Side-chain requirements of a minibinder against a DUF4166 protein

The target is a DUF4166 domain-containing protein from Vannielia litorea, and the sequence used may represent a single domain of it.

Target sequence: MTSPFAEALGADFTRLPPAVQALHAGPGRWAGQAEVTRGSHPLARLGLALGHFPPAGRGPVTVEIAPEGQGEAWVRRFGTHEMRSHIAPGPVERIGAITVALRLTADPEGISIAIDSTRAFGLPIPGWLAPRSISREGVDAQGRFTFDIGARLPGGALLIRYTGWLAPA

The site combines strand edges and loops with a largely hydrophobic surface around a helix. The binder has 71 residues, arranged as an acidic N-terminal loop followed by two helices.

Starting binder sequence: SDDYYDDDDYEDDDDRIYARAKPMFSEIRRLLDRFEREAAASGDPAEIARAYERFLRDALRVFDAFLEEMN

In the starting complex, the binder's loop runs along target residues Pro55 to Pro60. Helix 1 crosses the target's Arg38, Leu46, Leu50, Phe121 and Leu123, and helix 2 meets target Leu43 and Leu46. All structures and binding outcomes described here come from computational prediction, not from measurement. Each mutant is made from and compared with the template, meaning the best design so far, and mutations always refer to the binder.

1. The first mutant is Asp2Lys/Lys22His/Leu32Val/Phe63Trp. In the template, Asp2 in the loop grazes target Pro60, Lys22 and Leu32 in helix 1 respectively rest on target Phe121 and brush target Leu123, and Phe63 in helix 2 contacts target Leu43. The predicted effect is negative, and the template is retained. Trp63 reaches target Leu46 as well as Leu43, and His22 and Val32 keep their partners, but Lys2 has none and binder Arg29 leaves target Leu123. The bulky indole may displace the helices, although no single mutation can be blamed.

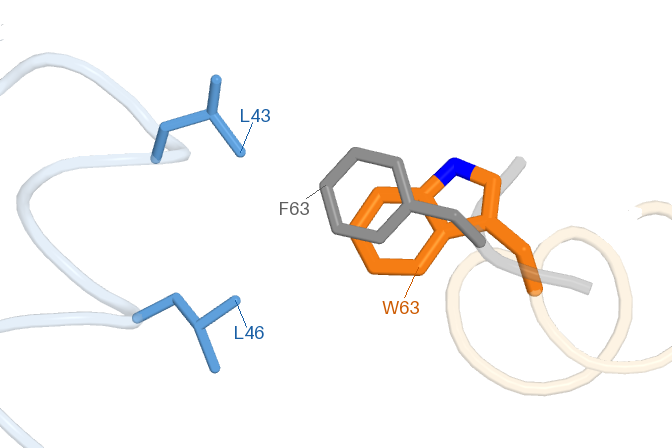
Phe63Trp beside target Leu43 and Leu46, with the old side chain in gray, the new one in orange and target residues in blue. Each close-up shows one of several predicted models, with close polar atoms joined by dashes; the text follows the consensus of the predictions, so the two can differ.

2. Tyr4Lys/Tyr5Trp/Glu11Asp/Phe63Glu alters the loop and both helices. Tyr4 forms a main-chain hydrogen bond with target Arg58, while Tyr5 lies among target Val36, Phe78 and their neighbors, bonding to the backbone of target Ala34, Gly59 and Pro60. Glu11 just reaches target His81, and Phe63 rests on target Leu43. The calculation strongly disfavors this mutant, which is dropped. Lys4 keeps the main-chain bond and Asp11 bonds to target His81, but Trp5 fills the pocket without tyrosine's hydrogen bonds, and Glu63 abandons target Leu43. Loss of the hydroxyl and a charge beside a hydrophobic surface are both plausible causes.

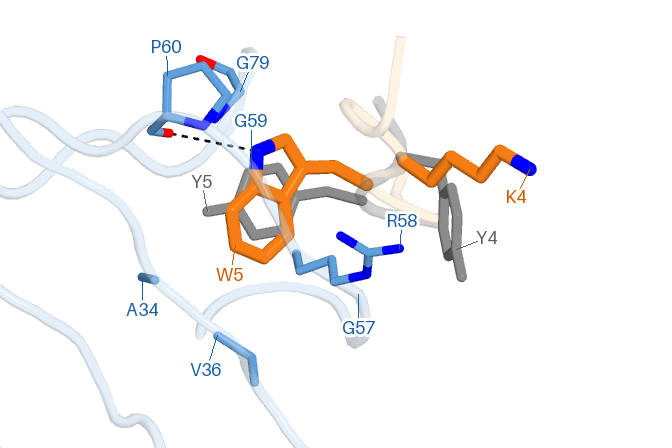
Tyr5Trp and Tyr4Lys with target Ala34, Val36, Gly57 to Pro60 and Gly79.

3. Arg20Lys exchanges a helix 1 residue that has no lasting target contact. Predicted affinity is essentially unchanged, so the template stays. Lys20 preserves the charge and is equally uninvolved, and new contacts from binder Asp3 to target Pro60 and binder Glu11 to target His81 bring no evident benefit.

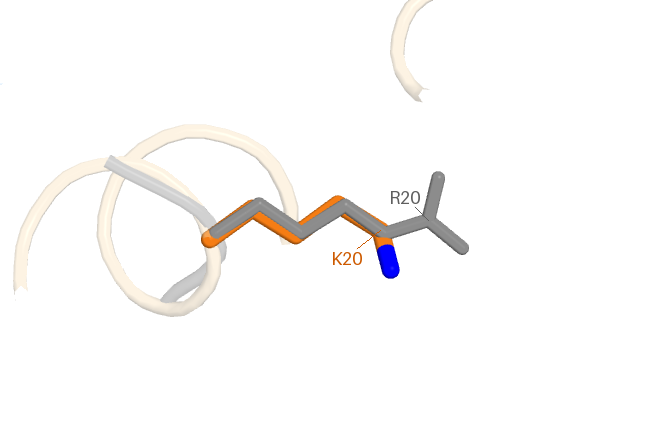
Arg20Lys, with no target residue near enough to be drawn.

4. In Tyr10Thr/Leu32Tyr/Ala51Leu/Phe55Tyr, the original Tyr10 of helix 1 lies against target Arg38 and Pro55, and Leu32 skims target Leu123. Ala51 and Phe55 of helix 2 have no stable target partners. The combination is expected to enhance affinity and becomes the template. Thr10 keeps both contacts with a smaller side chain, Tyr32 covers target Leu123 and Pro124, Tyr55 grazes target Leu123, and Leu51 remains uninvolved. Binder Glu11 bonds to target His81, while binder Arg29 loses its contacts with target Gly122 and Leu123 and its proximity to the like-charged target Arg119. Broader coverage of the hydrophobic loop or reduced repulsion could explain the gain, but the mutations are not tested separately.

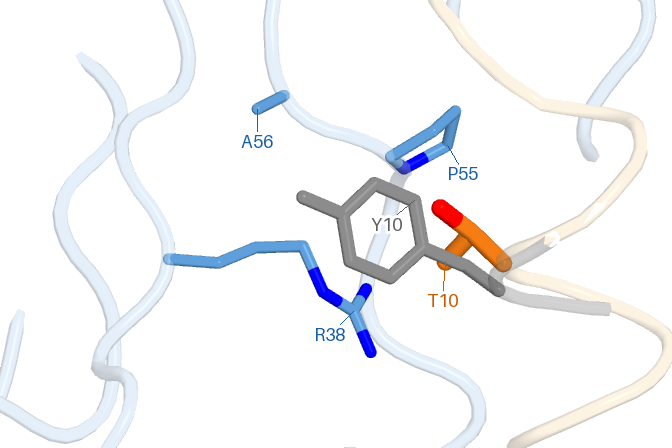
Tyr10Thr with target Arg38, Pro55 and Ala56.

5. Glu11Arg/Asp13Ser/Tyr18His/Phe25Asp is confined to helix 1. Glu11 bonds to target His81, and Asp13 has no persistent partner in this template. Tyr18 contacts target Leu50, Ala97 and Phe121, and Phe25 contacts target Leu50, Ala120, Phe121 and Leu123. A large loss of affinity is predicted, and the mutant is discarded. No reliable binding arrangement emerges, so new contacts cannot be assigned. Replacing two large aromatics with polar groups, one a carboxylate facing a hydrophobic patch, is the likeliest cause.

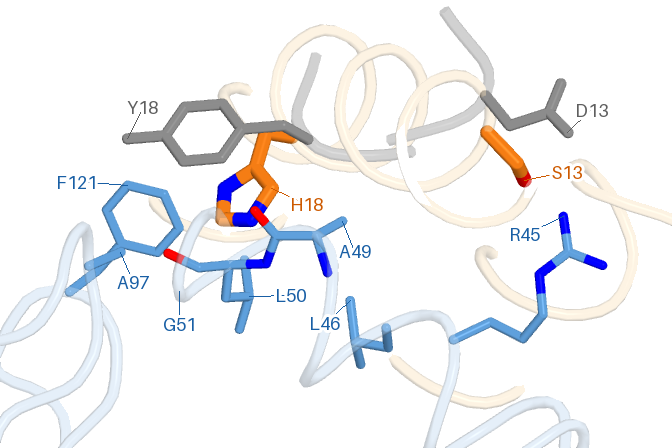
Tyr18His and Asp13Ser superimposed on the earlier design's pose, with target residues including Arg45, Leu46, Leu50, Ala97 and Phe121.

6. Asn71Asp affects the C-terminal residue, which does not engage the target. The calculation is indifferent, and the template stands. Asp71 also makes no contact, so its charge presumably lies too far away to matter.

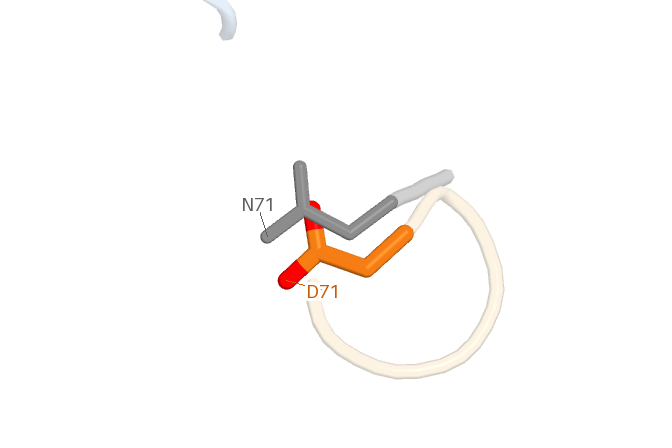
Asn71Asp, which has no target residue within drawing range.

7. Phe35Tyr adds a hydroxyl to a helix 1 residue lacking a regular target partner. The predicted effect is neutral, and the mutation is not adopted. Tyr35 likewise stays off the target, apparently leaving the hydroxyl nothing to bind there.

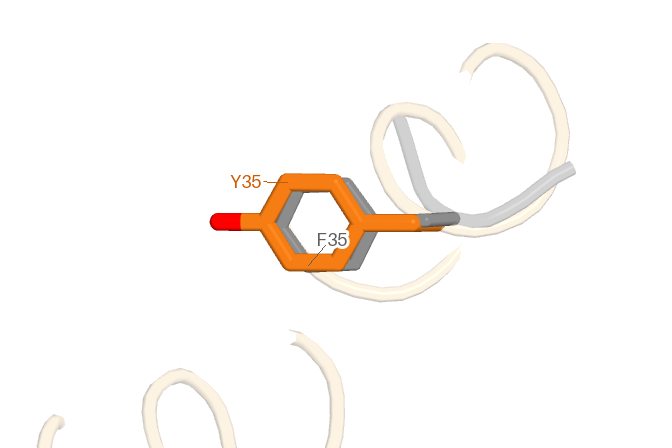
Phe35Tyr, shown without target residues because none is close.

8. Asp6Ser changes a loop residue whose main chain bonds to that of target Ala56. Affinity is expected to stay about level, and the template is kept. Ser6 makes the same bond, which suggests that the carboxylate contributes little.

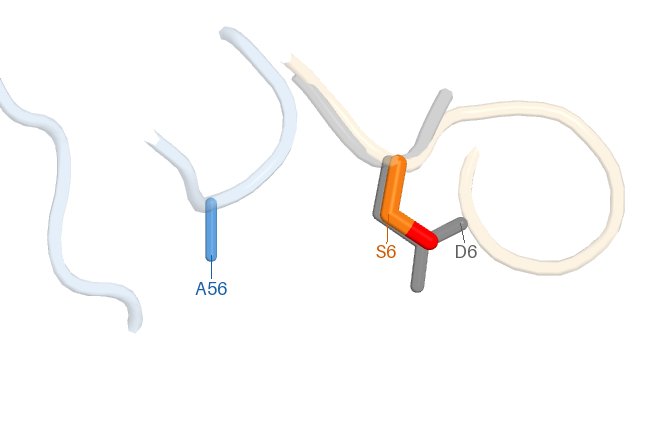
Asp6Ser next to target Ala56.

9. Asp3Tyr replaces a loop residue in marginal contact with target Arg58. The calculation favors neither version, so Asp3 remains. Tyr3 lies on target Gly59 and Pro60, but binder Asp7 loses its contact with target Pro55 and a hydrogen bond to target Thr80. Gain and loss may cancel.

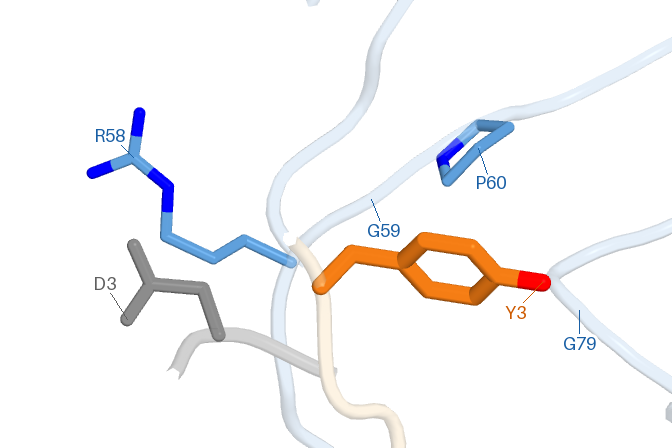
Asp3Tyr with target Arg58, Gly59, Pro60 and Gly79.

10. Ile17Tyr enlarges a helix 1 residue seated on target Leu46 and Ala49. This mutation is expected to reduce affinity and is rejected. Tyr17 contacts target Arg45 and Leu46, binder Tyr18 trades target Ala97 for Ala49, and binder Glu11 loses its bond to target His81. The ring probably fits less well than the compact isoleucine where the two helices meet, shifting its neighbors.

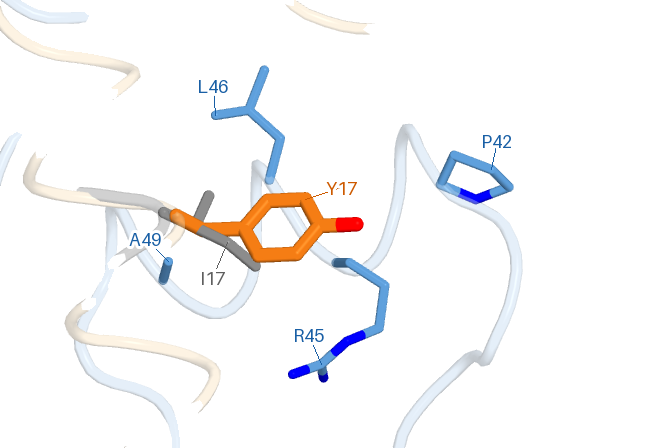
Ile17Tyr with target Pro42, Arg45, Leu46 and Ala49.

11. Tyr4Asp concerns the loop residue paired through its main chain with target Arg58. No appreciable change in affinity is predicted, and the template persists. Asp4 retains that bond, adds another to the same arginine's backbone and rests against it, while binder Asp3 gains target Pro60. The contacts do not explain why these additions bring no advantage.

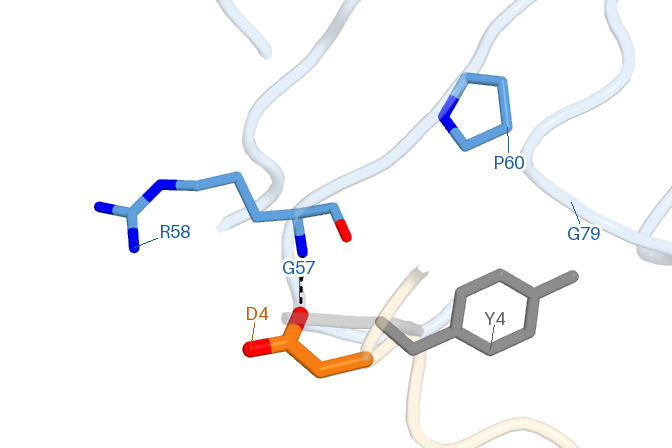
Tyr4Asp with target Gly57, Arg58, Pro60 and Gly79.

12. Asp6Gly/Asp13Leu/Leu67Lys/Met70Phe combines the loop position bonded to target Ala56 with three helical positions that lack firm target contacts in this template. The predicted effect is negligible, and none of the mutations is carried forward. Gly6 preserves the main-chain bond without a side chain, and the other three remain unengaged. Binder Asp7 releases target Pro55 and Thr80, and binder Phe63 releases target Leu46, suggesting that these contacts are secondary.

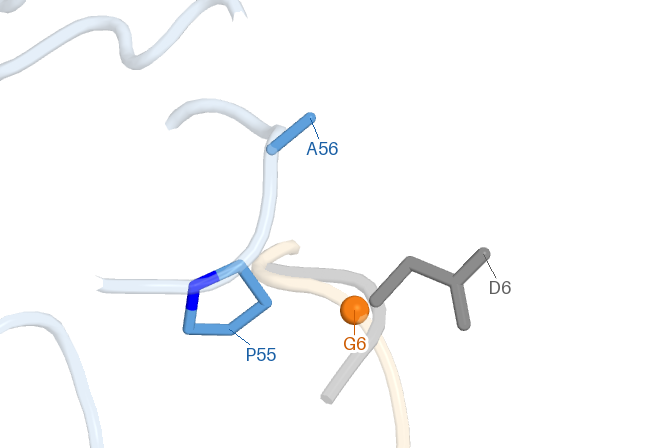
Asp6Gly with target Pro55 and Ala56.

13. Glu11Arg reverses the charge of the helix 1 residue bonded to target His81. Computed affinity hardly moves, and the template is unaltered. Arg11 finds no partner, so the bond appears dispensable. This also points to the other mutations as the source of the large predicted loss in mutant 5.

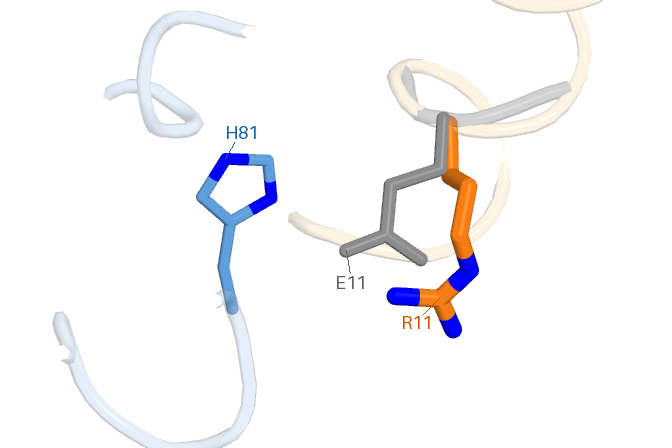
Glu11Arg near target His81.

14. In Tyr4Phe/Asp6Phe/Thr10Leu/Ile28Tyr, the original loop residues Tyr4 and Asp6 pair with the main chain of target Arg58 and Ala56. In helix 1, Thr10 contacts target Arg38 and Pro55, and Ile28 contacts target Leu123. The mutant is disfavored by the calculation and set aside. Both main-chain bonds disappear as Phe4 moves onto target Gly79 and Phe6 enters the pocket at target Val36 and Phe78, while binder Tyr5 loses its bonds to target Gly59 and Pro60. Leu10 keeps only target Arg38, and Tyr28 scarcely reaches target Leu123, which binder Arg29 regains. Phe6 may compete with Tyr5 and pull the loop out of register, though its effect is not isolated.

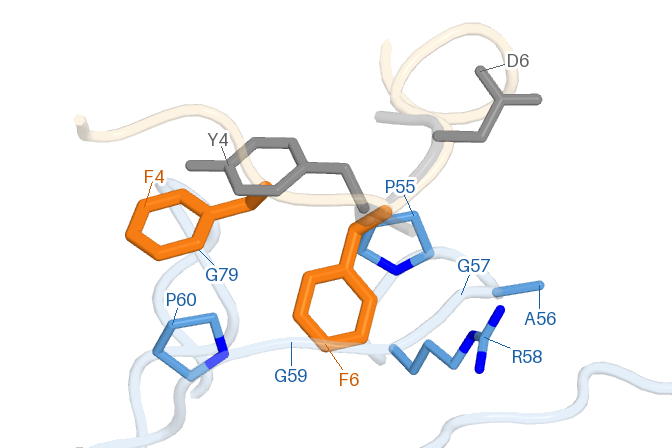
Asp6Phe and Tyr4Phe with target Pro55 to Pro60 and Gly79.

15. Phe63Leu substitutes the helix 2 residue lying on target Leu43 and Leu46. The predicted effect is positive, and this mutant becomes the template. Leu63 touches only target Leu43, but binder Leu67 now meets target Pro42 and binder Arg29 returns to target Leu123. A smaller hydrophobic side chain may let the helices settle more closely, consistent with the predicted losses for the mutants carrying bulky tryptophan or charged glutamate here.

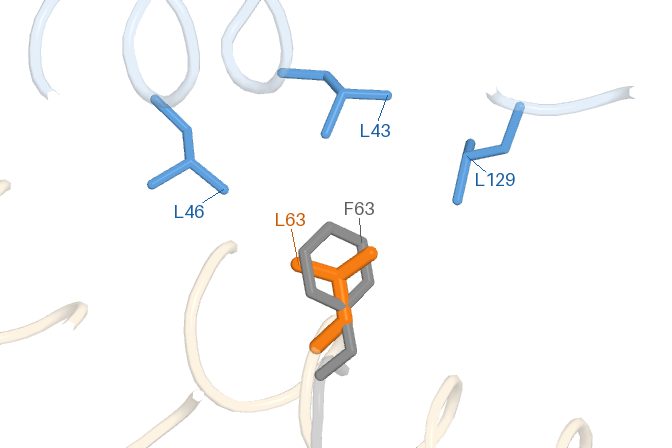
Phe63Leu with target Leu43, Leu46 and Leu129.

16. Tyr5Phe/Glu11Tyr/Leu56Val/Leu60Pro involves the pocket tyrosine, bonded to the backbone of target Gly59 and Pro60, and Glu11, bonded to target His81. In helix 2, Leu56 grazes target Pro126 and Trp128, and Leu60 rests on target Trp128. Affinity is expected to fall, and the template is retained. Phe5 occupies the pocket without hydrogen bonds, and binder Tyr4 loses its pairing with target Arg58. Tyr11 bonds to and lies against target His81, Val56 brushes target Trp128, Pro60 keeps that contact, and binder Leu63 gains target Leu129. The missing hydroxyl is a likely cause, but proline may also distort helix 2.

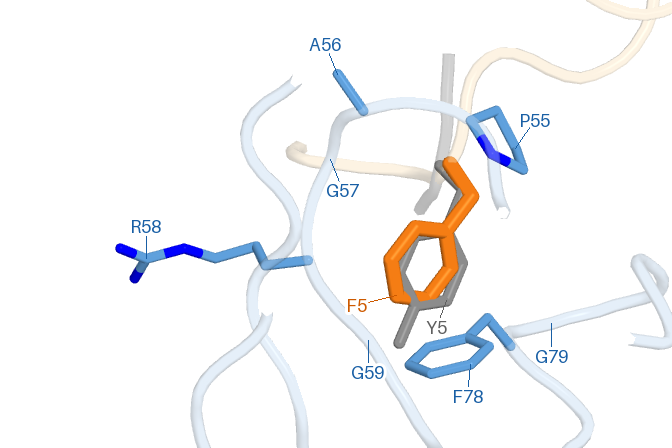
Tyr5Phe with target Pro55 to Gly59, Phe78 and Gly79.

The best design overall is mutant 15, which differs from the start by Tyr10Thr/Leu32Tyr/Ala51Leu/Phe55Tyr/Phe63Leu. It is predicted to bind more strongly than the start, with a confidently modelled interface.

Final binder sequence: SDDYYDDDDTEDDDDRIYARAKPMFSEIRRLYDRFEREAAASGDPAEIARLYERYLRDALRVLDAFLEEMN

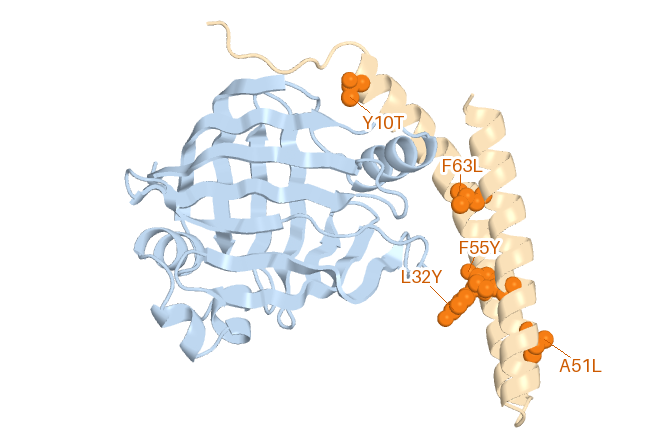
The whole final complex, with the target in pale blue, the binder in pale orange and side chains that differ from the start as orange spheres.

The predictions favor a binder loop held by main-chain bonds from positions 4 and 6 to target Arg58 and Ala56, with Tyr5 in the pocket at target Val36 and Phe78. Every mutant that loses the Tyr5 hydrogen bonds is disfavored, although each carries several mutations. Along binder helix 1, the preferred design places compact Ile17 on target Leu46 and Ala49, aromatic Tyr18 and Phe25 on target Leu50 and Phe121, and Ile28 and Tyr32 on target Leu123. The salt bridge from binder Asp14 to target Arg38 is present at both start and finish but is untested. On helix 2, leucine is favored over phenylalanine at position 63, facing target Leu43, while binder positions 3, 11, 20, 35 and 71 tolerate the substitutions tried singly. The calculations argue against tyrosine at position 17 and, less directly, against charge at 25 or 63, tryptophan at 63, a competing aromatic at 6 and proline within helix 2.